# Designing a minibinder for a DUF6884 protein

A methionine on one of the target's strands lies in a hydrophobic patch bordered by acidic side chains. The target is a DUF6884 domain-containing protein from Mycobacteriales, possibly just one domain of it, and the binder is a helical protein of 66 residues. Every structure and outcome here is computed, and no binding has been measured.

Target sequence: MKGGVLVVVACAAAKREYPAPAAELYCSNHFTFMLTAARSEAADTTRVCGKPAGVAIVSALHGLVDLDTVIAPYDLKMGQPGACGPDLLAAQLCVRRPDEIIAMLPAAYLKALSAGVHLVNEAGIADIVLMDAFEAAPGIGYQRGVAASLLRNAGSIGTARLASIEVDSADG

Starting binder: MDYEDLRLPFAEEMMIYKVMRRGIINKNETFEETVDYVYEKFGDAKKFSREELRIILANIYKRYFR

Predicted starting complex, target first:
Amino acid sequence: MKGGVLVVVACAAAKREYPAPAAELYCSNHFTFMLTAARSEAADTTRVCGKPAGVAIVSALHGLVDLDTVIAPYDLKMGQPGACGPDLLAAQLCVRRPDEIIAMLPAAYLKALSAGVHLVNEAGIADIVLMDAFEAAPGIGYQRGVAASLLRNAGSIGTARLASIEVDSADG
Amino acid sequence: MDYEDLRLPFAEEMMIYKVMRRGIINKNETFEETVDYVYEKFGDAKKFSREELRIILANIYKRYFR
Repeated sequence: MKGGVLVVVACAAAKREYPAPAAELYCSNHFTFMLTAARSEAADTTRVCGKPAGVAIVSALHGLVDLDTVIAPYDLKMGQPGACGPDLLAAQLCVRRPDEIIAMLPAAYLKALSAGVHLVNEAGIADIVLMDAFEAAPGIGYQRGVAASLLRNAGSIGTARLASIEVDSADG
Repeated sequence: MDYEDLRLPFAEEMMIYKVMRRGIINKNETFEETVDYVYEKFGDAKKFSREELRIILANIYKRYFR
């Protein structure tokens, strides 16, 4: 995606036993829920702002992966030898160049992505704003709470009469 | 006065961010109009005075628009 907003979620350990598009490869309930929230937030961003928005997965093996990219199952966690690091993510960000990233990521994934963003911004290649959805959410239950709130809020900002929305206090 | 603790949960922050971004793109909203919209439309924001909410929005602007 050139410019626009990129919502990112982490891969999961649970995977199908055969190659599949990345969105279908990871099969945990947690991953499916996070992906659903990410797709909803990306769609809501485009609906409200008119900006391109999309979703990618941070794969421990492949770094940033498009939802439709077919990948084979693998057994690798962030932090293990061979796992995705800041250099790979920086290289991928140089190509993608989003304006903003909404990161729905556990700490290990966020640390790597944040370092990658820093590398490209420091080099003057991009000016990416990284938004940490889970900054105040220390564990998986709190992270799911944030995702649930994003889903619940989707659609609440009206767009049909853009110029009149600001004066329509009858809804409030 | 200690305002660094005035922060909405992320999902509400993103709703405000999207309203602010839309206003900038369309060039049809002042900052104060955005504060009014958020104050009128978002229930969680009504836990704060309008003055407190202005500070919350200013912090969101500083955090993400620069």

Each step swaps binder residues in the baseline, the best design so far.

## Helix 1 and the hydrophobic patch

Problem: What does F10→Y/M14→G do?

Solution: It is predicted to be strongly deleterious. Binder F10 and M14 both rest against target I102, M131 and L150, and the variant has no reliable pose. A buried hydroxyl or a helix-weakening glycine could be responsible.

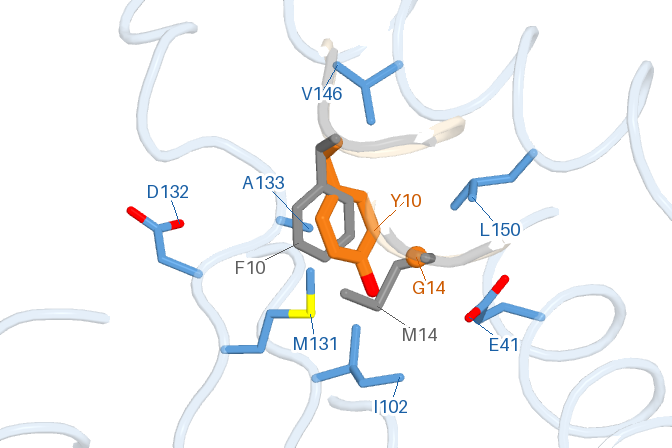
F10→Y/M14→G near target I102, M131 and L150, with old side chains gray, new ones orange and target residues blue. Here and below, any dashes link polar atoms that lie close in one sampled model; some don't hold up in repeat predictions, and the text doesn't count them.

Problem: How does M14→R/M15→Q fare?

Solution: It is predicted to be beneficial and becomes the baseline. R14 keeps methionine's packing while adding salt bridges to target E41 and E100 and a hydrogen bond to T45. Q15 adds a hydrogen bond to target S156. Arginine's long stem and charged tip seem suited to the patch's acidic border.

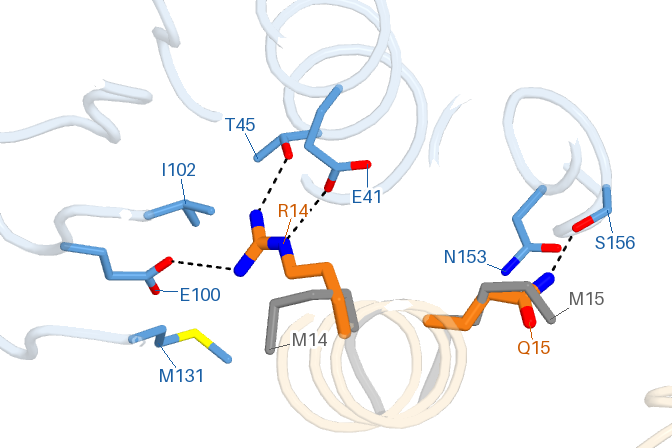
M14→R/M15→Q with target E41, T45, E100 and S156.

Problem: What about Q15→M/I24→M?

Solution: The predicted effect is neutral, so the baseline stays. M15 touches target I157 but loses N153 and S156, while position 24 makes no lasting contact either way. This suggests that R14 supplies most of the previous gain.

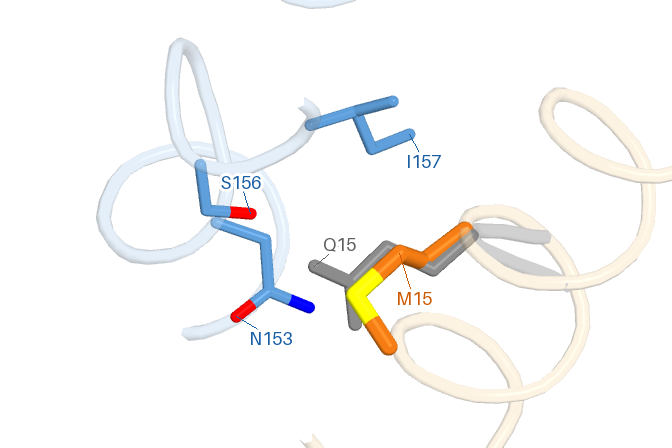
Q15→M beside target N153, S156 and I157.

Problem: What follows from F10→A/R66→F?

Solution: It is predicted to destabilize the complex greatly, leaving no dependable pose. Alanine probably cannot fill the ring's space, and phenylalanine cannot replace terminal R66's salt bridge to target D127.

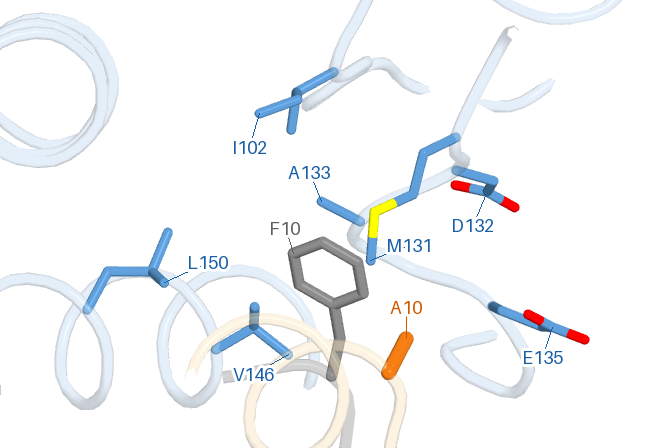
F10→A among target I102, M131, V146 and L150.

## The patch and its flanks

Problem: What does K27→L/F42→L change?

Solution: It is predicted to stabilize the complex and is carried forward. K27, on helix 1, sits near positively charged target R161, whereas L27 lies against T159, A160 and R161, plausibly relieving repulsion. Loop position 42 only grazes target I157 before and after, though its share cannot be separated.

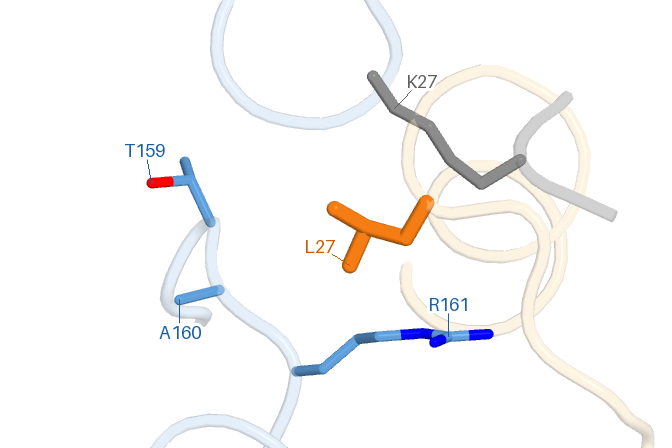
K27→L beside target T159, A160 and R161.

Problem: How does F10→L/E33→V compare?

Solution: It is predicted to be strongly deleterious. The binder shifts, and L10 retains only target A133 and V146, perhaps because it lacks the ring's breadth. On helix 2, V33 gives up a salt bridge to target R161.

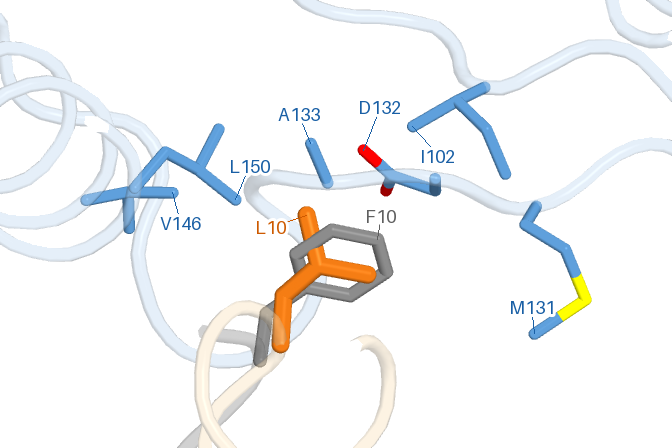
F10→L with target I102, M131, A133 and V146.

Problem: What comes of R7→N/R21→N/R22→Q/K41→Y?

Solution: The set is predicted to be deleterious. Binder positions 7 and 21 lose salt bridges to target E135 and E100, respectively, and position 41 leaves target L162. Q22 trades a hydrogen bond to the target's G158 backbone for others to the V48 backbone and R161. These apparently do not make up for the losses.

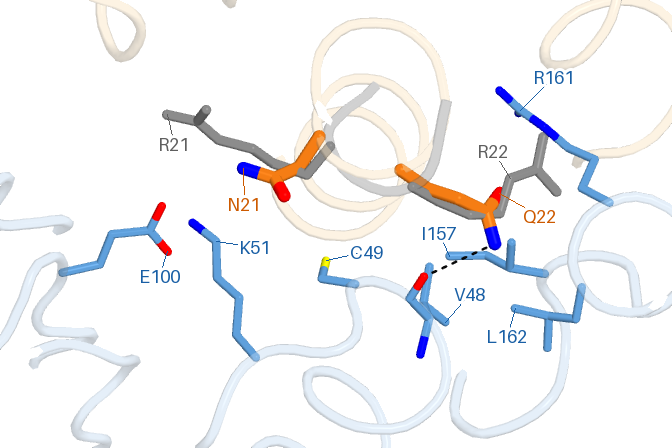
R21→N/R22→Q near target V48, C49, E100 and R161.

Problem: And R14→N/I25→D/N26→Y/D36→F?

Solution: This is predicted to destabilize the complex severely. The pose moves, and N14 merely brushes target M131, presumably too short to reach E41 and E100. Binder positions 25, 26 and 36 lose their respective contacts with target K51, V48 and, faintly, L162.

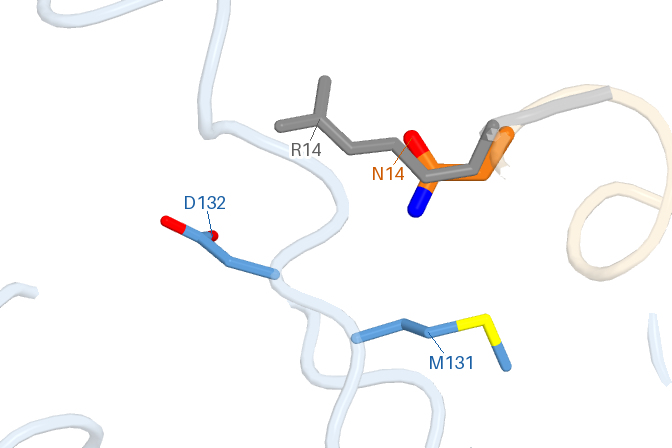
R14→N near target M131 and D132, with the old binder overlaid on the new pose.

Problem: What is the effect of E29→M/Y39→K/G43→E/K62→E?

Solution: It is predicted to be beneficial, and all four swaps join the baseline. They lie outside helix 1, and none of the new side chains steadily touches the target. Position 29 even loses target R161. Binder R22 gains hydrogen bonds to the target backbone at V48 and T159, while R14 loses its bridge to target E100. The contacts do not clearly explain the gain.

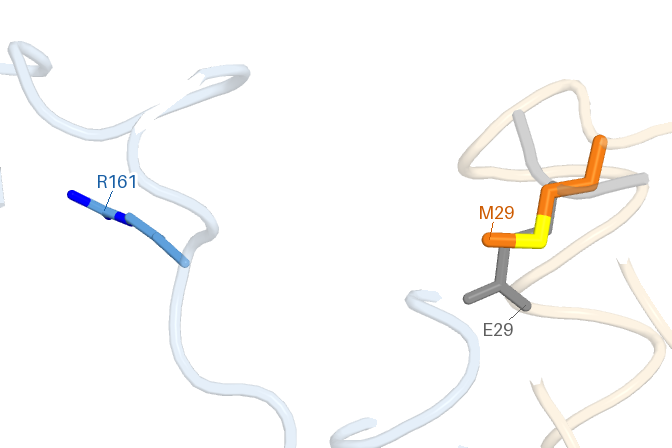
E29→M near target R161.

## The acidic border and neighboring strands

Problem: What happens with R14→E/N26→I?

Solution: It is predicted to be highly deleterious, with no trustworthy pose. Glutamate would face target E41, formerly arginine's partner, and probably repel it. Isoleucine also lacks the amide with which binder N26 can hydrogen-bond to the target's C49 backbone.

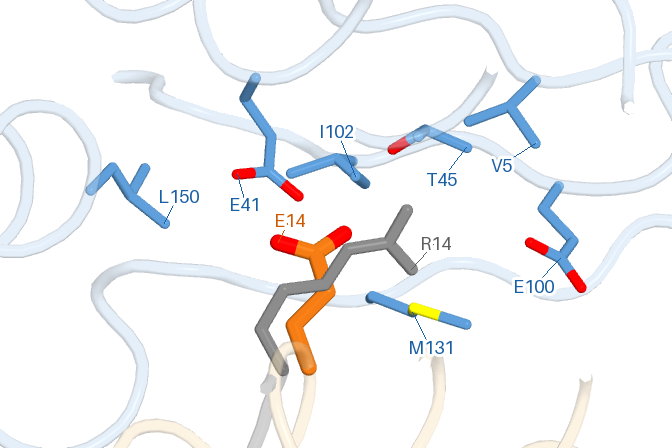
R14→E near target E41, T45 and E100, with the variant overlaid on the earlier pose.

Problem: How does R22→H/Y64→F perform?

Solution: It is predicted to destabilize the complex. H22 keeps the hydrogen bond to target V48 but loses the one to T159, possibly through shorter reach. On helix 4, F64 still lies against target V129 and M131, although binder F10 loses touch with M131.

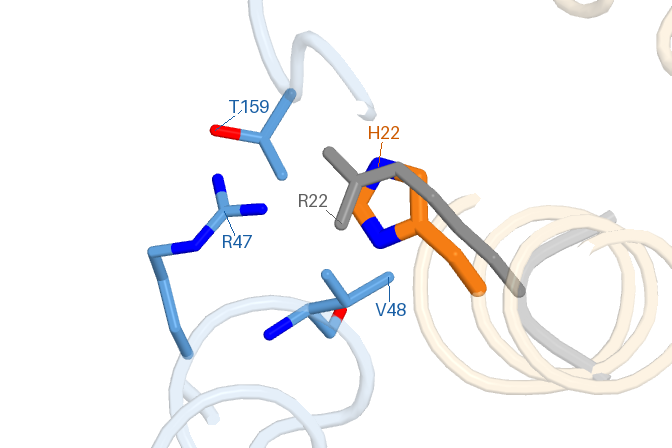
R22→H beside target R47, V48 and T159.

Problem: Where does F10→Y/R66→M lead?

Solution: It is predicted to be strongly deleterious. Y10 loses target M131, D132 and L150, and M66 loses target D127 and V129. The patch may accommodate a hydroxyl poorly, but the missing salt bridge to D127 could also matter.

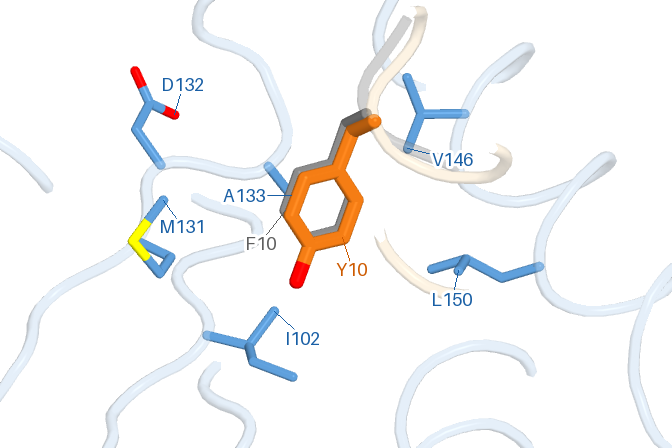
F10→Y among target I102, M131, D132 and L150.

## Along the binding face of helix 1

Problem: What does Q15→F/N28→G bring?

Solution: It is predicted to destabilize the complex greatly. F15 leaves target S156 and I157 for R161 and L162, and the displaced binder's K18 and V19 also lose target I157. The ring may be too bulky here, although glycine could loosen the loop at position 28, which has no steady target contact.

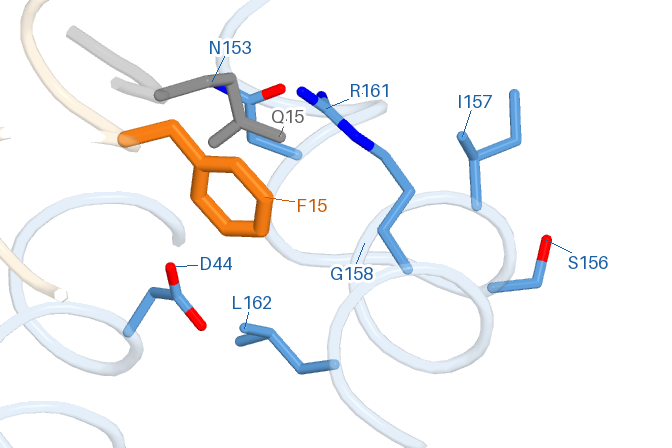
Q15→F with target N153, I157, R161 and L162.

Problem: How does R21→D/Y64→S turn out?

Solution: It is predicted to be highly deleterious. The binder docks differently, with neither new residue holding the target. Aspartate would likely repel target E100, and serine seems too small to cover target V129 and M131.

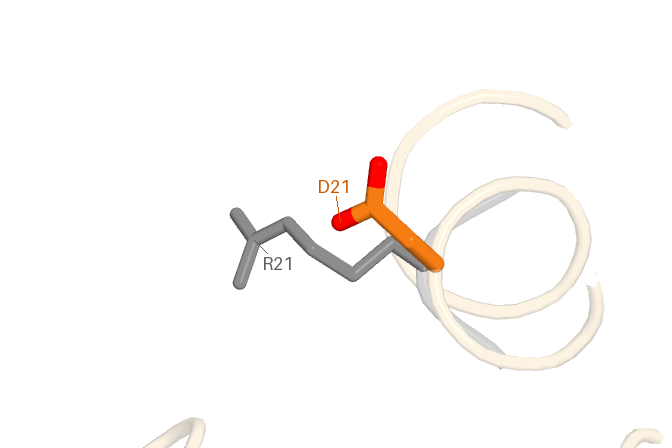
R21→D, with the old binder overlaid on the new pose and no target residue near enough to draw.

Problem: What about R14→E/K18→N?

Solution: It is predicted to destabilize the complex severely, and no convincing pose emerges. In the baseline, both residues pair with target E41, and K18 also pairs with target D44. Reversing one charge and removing the other probably undoes that attraction.

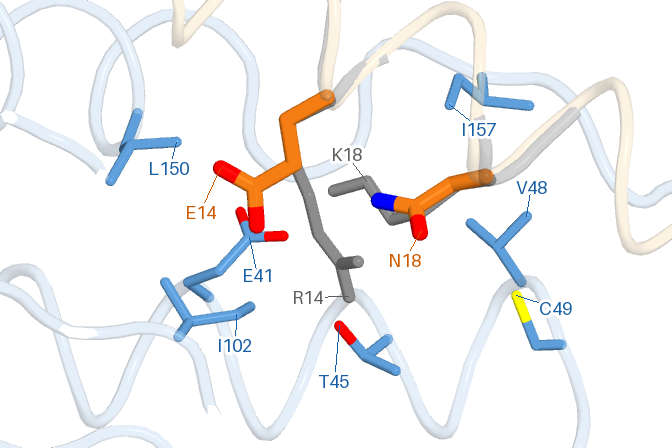
R14→E/K18→N near target E41, T45 and C49, with the variant overlaid on the earlier pose.

Problem: What results from F10→L/Q15→K/N26→K/E43→G?

Solution: It is predicted to be strongly deleterious. In a shifted pose, L10 touches only target A133, while K15 and K26 lose hydrogen bonds to target S156 and C49, respectively. Position 43, on helix 3, has no lasting contact either way. Leucine again seems to underfill the patch, though the other swaps may contribute.

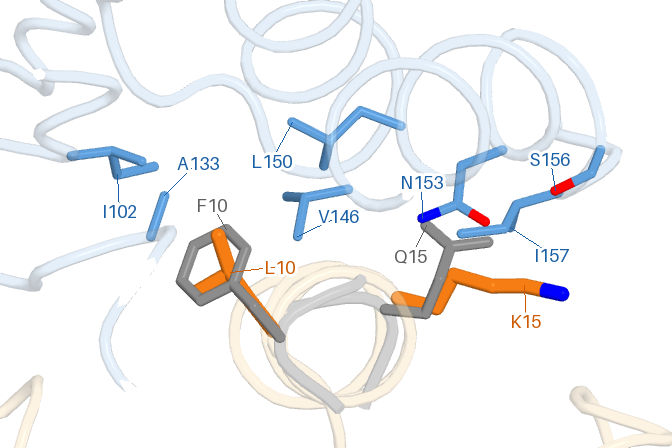
F10→L/Q15→K near target A133, V146, N153 and S156.

## The whole interface

The best design carries M14→R/M15→Q/K27→L/E29→M/Y39→K/F42→L/G43→E/K62→E. It is predicted to be far better than the start, and its interface is modelled with confidence.

Final binder: MDYEDLRLPFAEERQIYKVMRRGIINLNMTFEETVDYVKEKLEDAKKFSREELRIILANIYERYFR

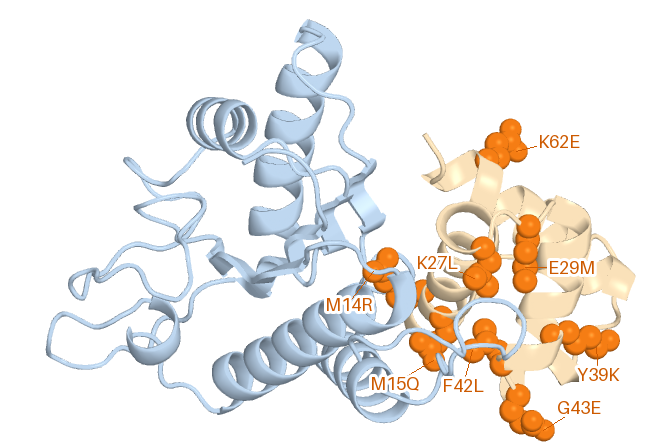
The final complex, with the target pale blue, the binder pale orange and side chains that differ from the start as orange spheres.

The predictions favor an interface carried by binder helix 1, with phenylalanine at position 10 on the hydrophobic patch and long, positive side chains at 14, 18 and 21 facing target E41, D44 and E100. Glutamine or methionine suits position 15, while binder R22 and N26 hydrogen-bond to the target backbone. Leucine appears preferable to lysine at 27. Further support seems to come from a ring at binder position 64, over target V129 and M131, and from binder R7 and R66, paired with target E135 and D127.

The predictions disfavor designs with alanine, leucine or tyrosine at 10, short or acidic residues at 14 or 21, asparagine at 18, phenylalanine at 15, or serine at 64. Because every step combines swaps, each of these preferences remains an inference.